# Mutating an antibody Fv against KhpA

The binder covers a largely helical surface of the RNA-binding protein KhpA, from candidate phyla bacteria. There, hydrophobic side chains lie beside a short loop and several lysines and arginines.

Target sequence: MKDLLDYIVKSLASKPDAVQITEETEGDTVNLSLSVAPEDMGMVIGKSGQTIRSIRKLLIARAMAENSNLRVNLNLVEVK

Starting Fv: VH: EVQLVQSGAEVKKPGASVKVSCKASGYTFTSFAMHWVRQAPGQGLEWIGGIYPKDGETIYRRKFQGRVTMTADTSTSTVYMELSSLRSEDTAVYYCARGFYNFFPYWGQGTLVTVSS VL: DVQVTQSPSSLSASVGDRVTITCRSSQSISEFPNEDPLSWYLHKPGKAPQLLIYEADSRESGVPDRFSGSGSGTDFTLTISSLQPEDFATYYCMQYYKGLYTFGQGTKVEIK

Here is the predicted structure of the unmutated complex.
Amino acid sequence: MKDLLDYIVKSLASKPDAVQITEETEGDTVNLSLSVAPEDMGMVIGKSGQTIRSIRKLLIARAMAENSNLRVNLNLVEVK
Amino acid sequence: EVQLVQSGAEVKKPGASVKVSCKASGYTFTSFAMHWVRQAPGQGLEWIGGIYPKDGETIYRRKFQGRVTMTADTSTSTVYMELSSLRSEDTAVYYCARGFYNFFPYWGQGTLVTVSS
Amino acid sequence: DVQVTQSPSSLSASVGDRVTITCRSSQSISEFPNEDPLSWYLHKPGKAPQLLIYEADSRESGVPDRFSGSGSGTDFTLTISSLQPEDFATYYCMQYYKGLYTFGQGTKVEIK
């Protein structure tokens, strides 16, 4: 999961070196926490959340392709 | 720290217009949509619309279409909401709220707009 | 347009009580699996609304763990496991669907 998210976000980010991802699995849930440079937040989210929704769809599709019943949560952390 | 500071209270007559400002700081202004929400006395919260400051694209609730205009000034990191043809029903506290994905984690302090004859 | 109905409209409770508030959409707002675009806000007179829960069940930073959210599709619930004095307020759900945001009509939680 983390590898796919890392590839997608770094391909879009203006500062790919600032991308940080953590992955935790608890029971049937995979929690991915993503942080990016402040200037990349709007790109990751999209105007009406369309970009981050599309990223979630790809992560869920990856989980389904691996025959997992895992719930995939993507949390975008705003760096302050 | 993310901060949204709104302009002061306004008293208007029916038929006039009001323009409320919301100055943003502590984040990259162009990266997030800004939304406007109001609460009339004794009523719940009501979403009016939003603007994406990078390109000025707006979406308005149908009820307000034709009476509301939202604009953004990237040089001052300020969003404006103008409501025209005011009625007494437009008396409310108006909030700006910064979007994050599909929810509103940061809110301005509110601006009371009173419409009375 | 998707309509949102919140219940109850008001309730009276004592400190320490478990409080449950529901929000129902006229149609499913989940356009994709694991997407539940509903958030919960606390609102006190004279203050800005405060985000409590986003994406149905995720608690915002700094929000006490007595607040929890659940649900999917059309039916969503906010639970306060042990009501505290500072929790007497009006609570709103807000849904997002296809670029539009809609608040429930609110639930006023009052001291008994």

Every structure and binding effect described here is predicted, not measured. Binder residues are marked HC (heavy chain) or LC (light chain), and unmarked residues belong to the target. Numbering is sequential along each chain.

## HC R98S, HC Y101F and LC G99Y

In the starting design, our first lead, HC Arg98 forms a salt bridge with Glu78, and LC Gly99 grazes Ser48. HC Tyr101 lies against Gly49, Ile52 and Arg56, hydrogen-bonding to the last. Swap in these mutations and the predicted binding is far weaker. No reliable pose emerges, so lost polar bonds are only a possible cause.

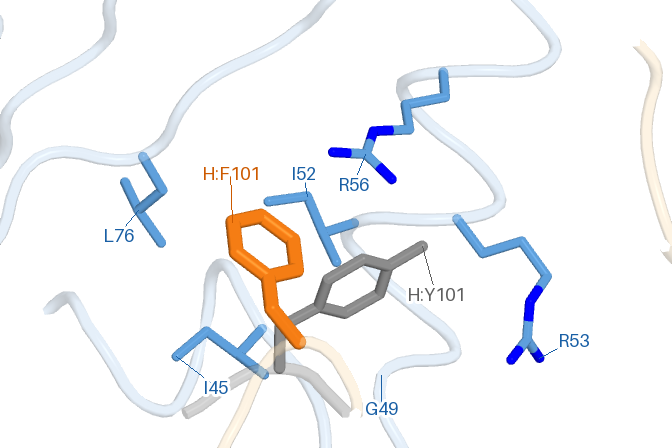
HC Y101F overlaid on the earlier pose, with the old side chain gray, the new one orange, and target residues including Ile52 and Arg56 blue. The close-ups each come from a single predicted structure, whose polar contacts are dashed; a bond that most other predictions lack is treated as absent in the text.

## LC E35D

LC Glu35 rests against Arg53 in a salt bridge. Modeling suggests that, upon E35D, the binder gains affinity, making this the current lead. The aspartate pairs with both Arg53 and Arg56, and neighboring residues gain contacts. The shorter acid probably draws its loop toward the basic helix.

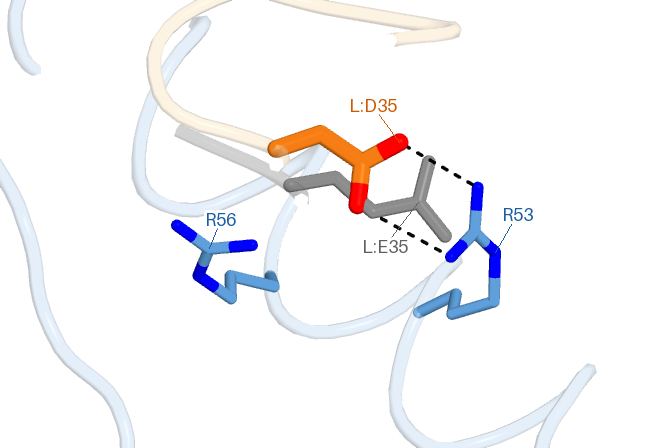
LC E35D with Arg53 and Arg56.

## HC F32G

HC Phe32 covers Met41 and Ile45. For the candidate carrying F32G, predicted association is disfavored relative to the current lead. Glycine makes no lasting contact, and HC Phe100 also loses Met41 and Glu78, suggesting that the missing ring supports a shared hydrophobic cluster.

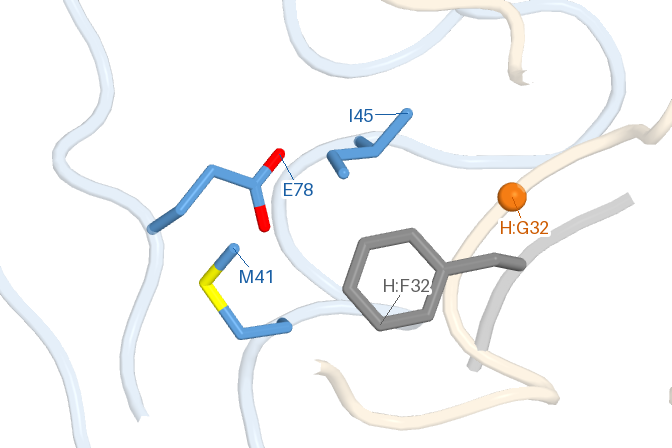
HC F32G with Met41, Ile45 and Glu78.

## LC Y96E

LC Tyr96 hydrogen-bonds to the Ser48 backbone and leans on Arg53. As for Y96E, the candidate is predicted to bind better and becomes the current lead. The glutamate forms a salt bridge with Arg53, which apparently suits this basic spot better than the ring's contacts.

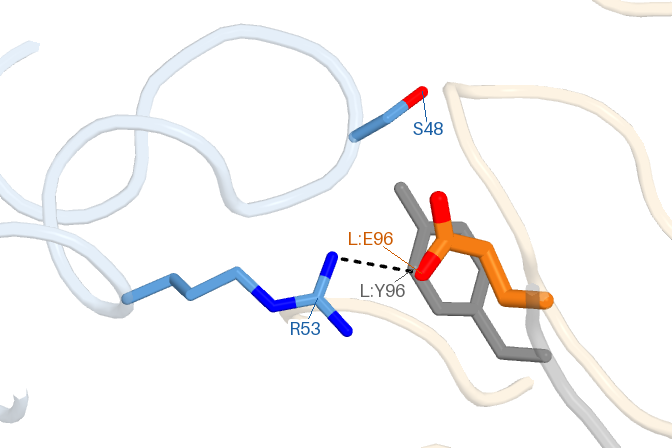
LC Y96E with Ser48 and Arg53.

## HC S31D, LC F32N and LC N34G

HC Ser31 bonds to the Pro38 backbone and touches Met41. LC Phe32 spans Arg53, Arg56, Lys57 and Ile60, while the LC Asn34 backbone bonds to Arg56. Make these swaps and the modeled binder ends up weaker. HC Asp31 meets Gly42, LC Asn32 keeps only Lys57, and LC Gly34 brushes Asn73. Lost aromatic packing may contribute, though it is not tested alone.

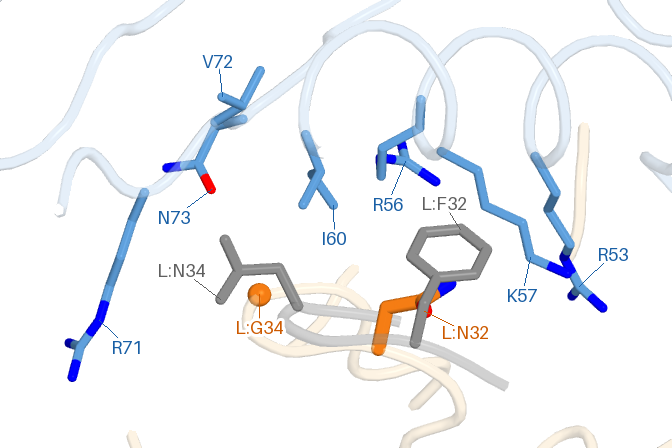
LC F32N and LC N34G with target residues including Arg53, Arg56, Lys57 and Ile60.

## LC G99H

LC Gly99 only skims Ser48. Modeling suggests that G99H costs the binder affinity. The histidine packs and hydrogen-bonds with Gln50, but HC contacts with Pro38, Met41 and Lys80 are lost, perhaps outweighing the gains.

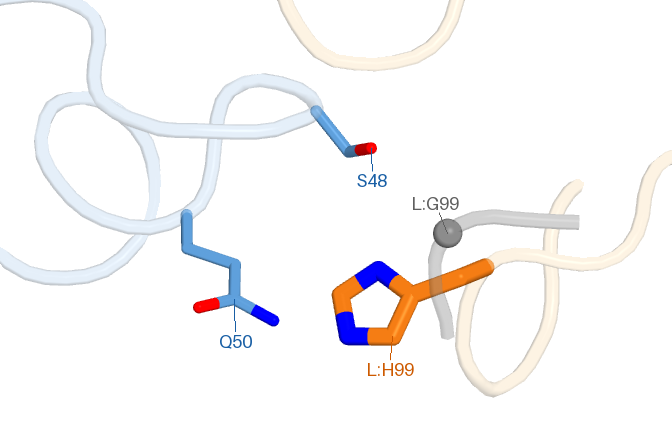
LC G99H with Ser48 and Gln50.

## HC Y101L

HC Tyr101 now sits against Gly49, Ile52 and Arg53. With Y101L, predicted association is on par with the current lead, which stays. Leucine reaches Ile45 instead, and HC Tyr52 gains hydrogen bonds to Ser48, plausibly an even trade.

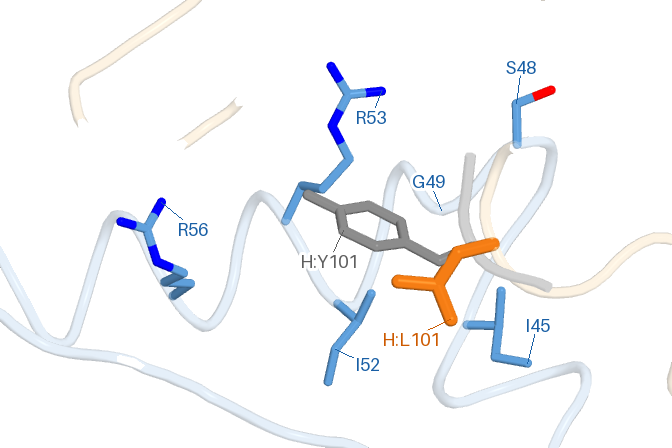
HC Y101L with target residues including Ile45, Gly49, Ile52 and Arg53.

## HC E57D, HC Y101L and LC N34G

HC Glu57 pairs with Lys47, HC Tyr101 contacts Gly49, Ile52 and Arg53, and the LC Asn34 backbone bonds to Arg56. As for this combination, it binds better in the model and becomes the current lead. The Lys47 and Arg56 bonds persist, while HC Leu101 nestles against Ile45, Gly49 and Ile52. Since Y101L alone is neutral, the gain probably requires at least one of its companions.

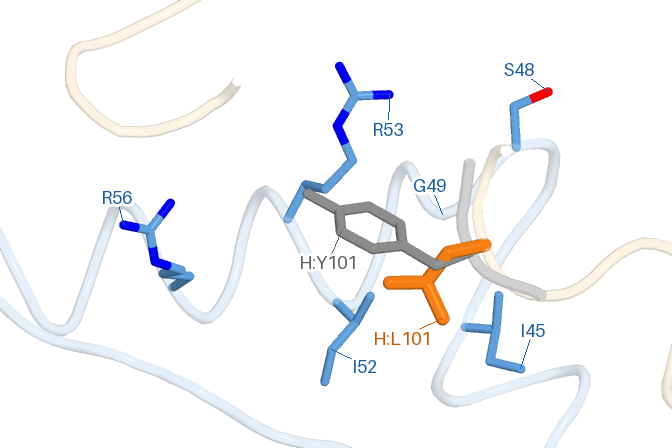
HC Y101L with target residues including Ile45, Gly49 and Ile52.

## HC Y52W

HC Tyr52 lies along Lys47 and hydrogen-bonds to Ser48. Swap in Y52W and a weaker binder is predicted. Tryptophan touches Gly42 and Lys47 without bonding to Ser48, and HC Leu101 loses Gly49. The larger ring may fit this loop poorly.

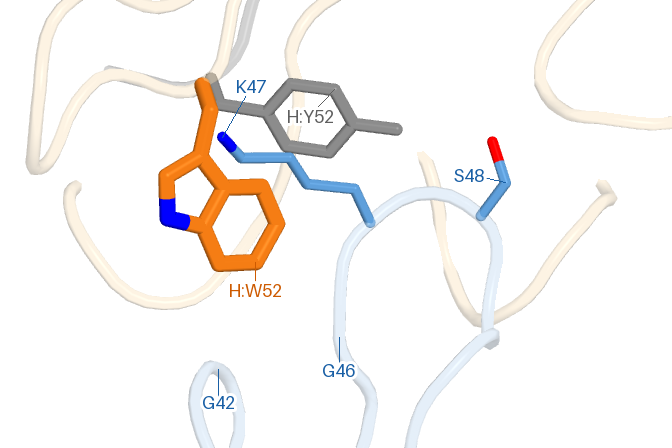
HC Y52W with Gly42, Gly46, Lys47 and Ser48.

## HC S31D

HC Ser31 hydrogen-bonds to the Pro38 backbone. Modeling suggests that, upon S31D, affinity falls sharply. Aspartate contacts Met41 and bonds to the Gly42 backbone, while the pose shifts and HC Phe32 leaves Met41. A likely trigger is that a carboxylate cannot replace serine as a hydrogen-bond donor.

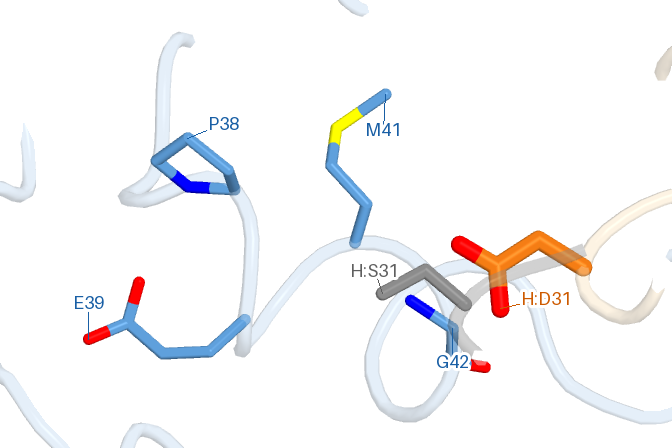
HC S31D with Pro38, Glu39, Met41 and Gly42.

## HC F32I, HC D57Y and LC E96S

HC Phe32 contacts Met41, Ile45 and Glu78, while HC Asp57 and LC Glu96 pair with Lys47 and Arg53, respectively. For this candidate, predicted association is strongly disfavored relative to the current lead. Its placement is uncertain, but removing charge pairs along with aromatic packing could explain the loss.

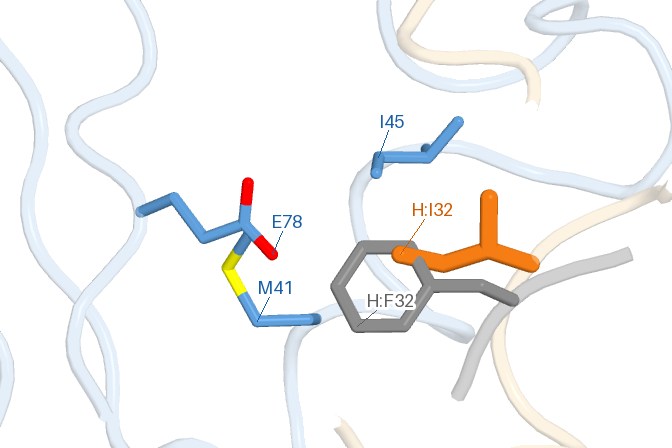
HC F32I with Met41, Ile45 and Glu78.

## HC K54G, LC E31N and LC G99H

HC Lys54 has no stable target contact, LC Glu31 grazes Arg53, and LC Gly99 grazes Ser48. As for these mutations, the candidate is expected to bind better and becomes the current lead. HC Gly54 and LC Asn31 contact little or nothing, whereas LC His99 lies against Lys47 and Gln50 and bonds to Ser48. G99H alone was unfavorable in an earlier lead, so any benefit from it seems to depend on context.

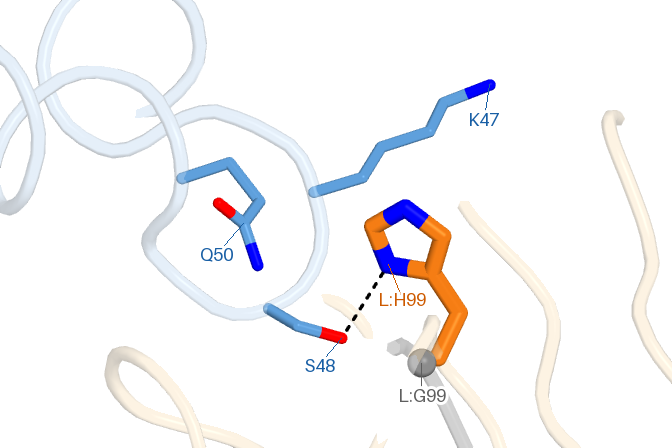
LC G99H with Lys47, Ser48 and Gln50.

## HC L101V, LC D35R and LC E96R

HC Leu101 touches Ile45, Gly49 and Ile52, while LC Asp35 and LC Glu96 both pair with Arg53. Swap in this set and the computed binding is far weaker. The model settles on no dependable pose, plausibly because the new arginines repel Arg53.

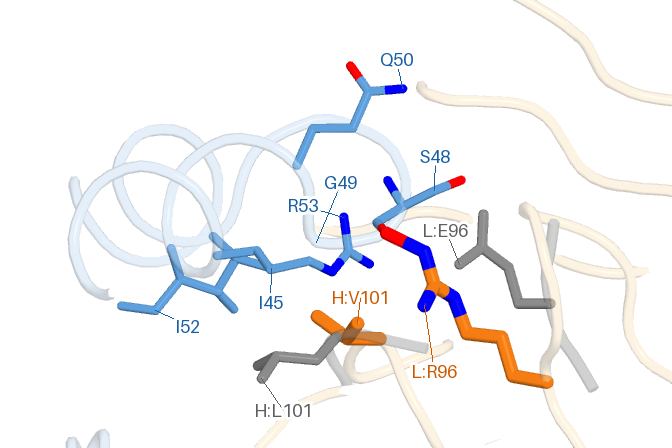
HC L101V and LC E96R with target residues including Ile45, Ile52 and Arg53.

## LC N31D, LC E96Y and LC H99D

LC Asn31 brushes Gln50 and Arg53, LC Glu96 pairs with Arg53, and LC His99 engages Lys47, Ser48 and Gln50. Modeling suggests that these mutations greatly reduce affinity. LC Tyr96 touches Ser48 and bonds to Gln50, but both aspartates scarcely reach the target. Losing the salt bridge and histidine contacts together is a likely cause.

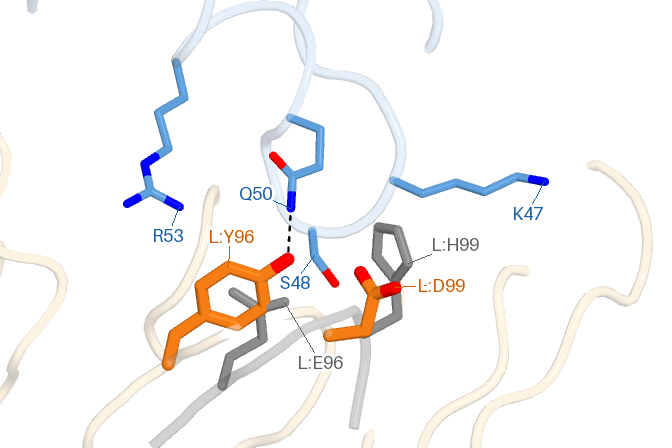
LC E96Y and LC H99D with Lys47, Ser48, Gln50 and Arg53.

## HC D55T

HC Asp55 forms a salt bridge with Lys47. For the candidate carrying D55T, predicted association matches the current lead, which stays. Threonine makes no steady contact, but HC Asp57 may satisfy Lys47 alone. LC Glu96 also loses its Arg53 bridge, perhaps offset by new packing elsewhere.

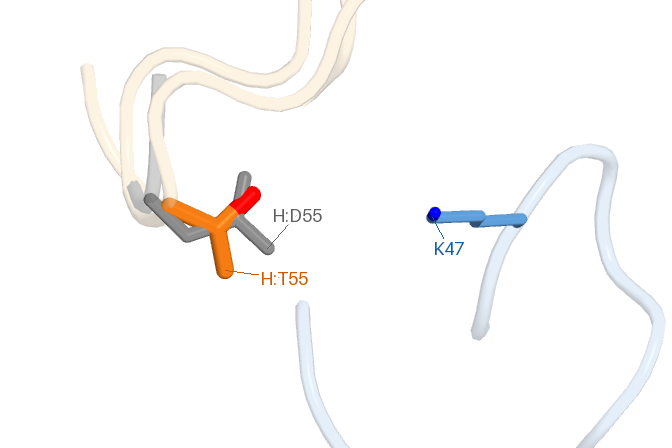
HC D55T with Lys47.

## HC Y52Q

HC Tyr52 rests on Lys47 and bonds to the Ser48 backbone. As for Y52Q, the candidate is predicted to bind about as well, and the current lead is kept. Glutamine preserves the Lys47 packing without the Ser48 bond, suggesting that tryptophan's earlier penalty owes more to bulk than to lost hydrogen bonding.

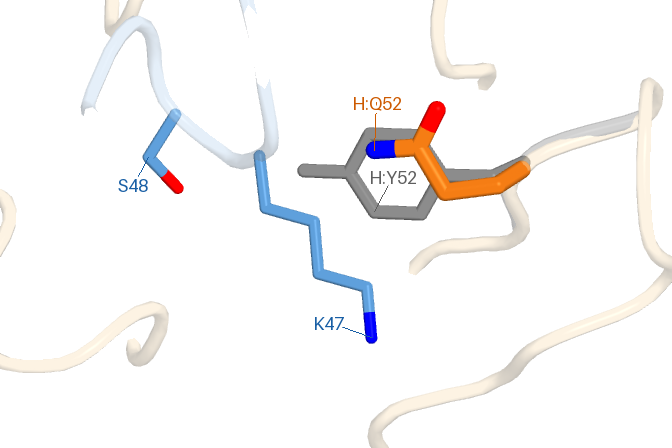
HC Y52Q with Lys47 and Ser48.

## HC S31L, HC L101N and LC D35Y

HC Ser31 contacts Pro38 and Met41, HC Leu101 covers Ile45, Gly49 and Ile52, and LC Asp35 pairs with Arg53. Make these swaps and a far weaker binder is predicted. No trustworthy pose results, though each mutation plausibly removes something useful: a hydrogen-bond donor, a hydrophobic contact or a charge.

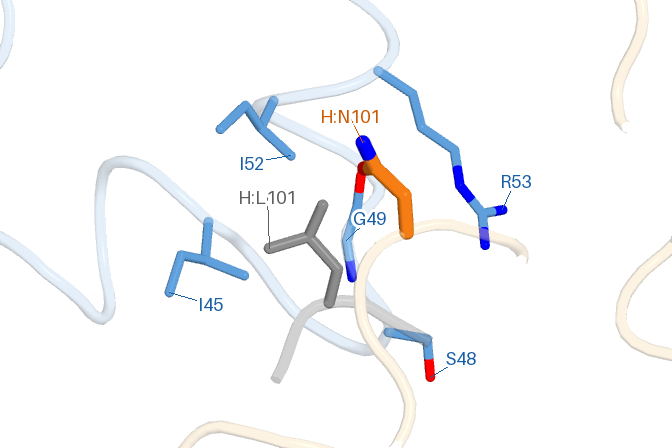
HC L101N with target residues including Ile45, Gly49 and Ile52.

## HC S31K, HC D57P and HC L101S

HC Ser31 bonds to the Pro38 backbone, HC Asp57 pairs with Lys47, and HC Leu101 meets Ile45, Gly49 and Ile52. Modeling suggests that this candidate loses much of its affinity. Without a reliable pose, we can only infer that added positive charge, a lost acid and reduced hydrophobic packing suit this surface poorly.

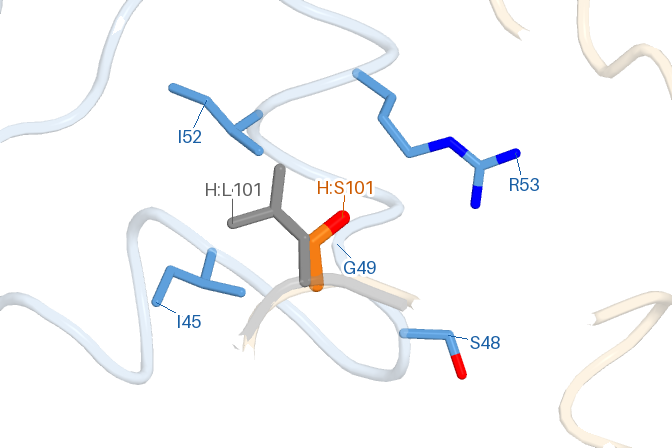
HC L101S overlaid on the earlier pose, with target residues including Ile45, Gly49 and Ile52.

## What KhpA wants from a binder

The best design carries HC K54G, E57D and Y101L with LC E31N, N34G, E35D, Y96E and G99H. It is predicted to bind far better than the start, through a confidently modeled interface.

Its sequence: VH: EVQLVQSGAEVKKPGASVKVSCKASGYTFTSFAMHWVRQAPGQGLEWIGGIYPGDGDTIYRRKFQGRVTMTADTSTSTVYMELSSLRSEDTAVYYCARGFLNFFPYWGQGTLVTVSS VL: DVQVTQSPSSLSASVGDRVTITCRSSQSISNFPGDDPLSWYLHKPGKAPQLLIYEADSRESGVPDRFSGSGSGTDFTLTISSLQPEDFATYYCMQEYKHLYTFGQGTKVEIK

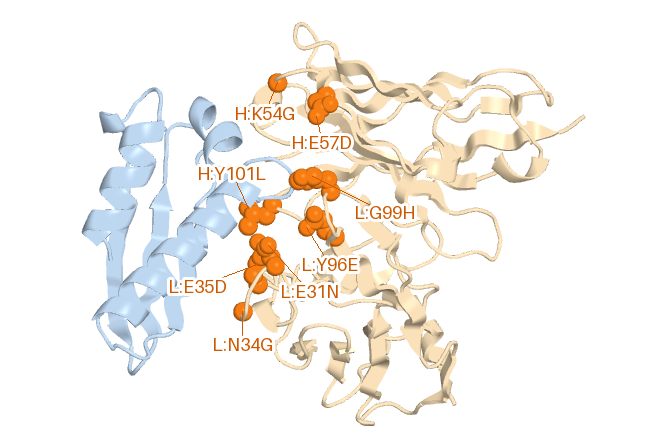
The whole final complex, with the target pale blue, the binder pale orange, and side chains that differ from the start as orange spheres.

The predictions favor hydrophobic cover over Met41, Ile45 and Ile52, supplied by HC Phe32, HC Phe100 and HC Leu101, although tyrosine does as well as leucine when compared directly. Beside this patch, they favor a small hydrogen-bond donor, HC Ser31, facing the Pro38 backbone.

They also favor acids opposite the basic residues: LC Asp35 and LC Glu96 at Arg53, and HC Asp57 at Lys47. HC Arg98 pairs with Glu78, and LC His99 engages the Ser48 loop, though neither has a benefit shown in isolation. HC Asp55 can give way to threonine, and HC Tyr52 to glutamine.

The predictions disfavor stripping the ring from HC position 32, placing aspartate at HC position 31, and placing tryptophan at HC position 52. Combinations that remove or reverse the acids facing Arg53, or put a small polar residue at HC position 101, are also expected to bind far worse.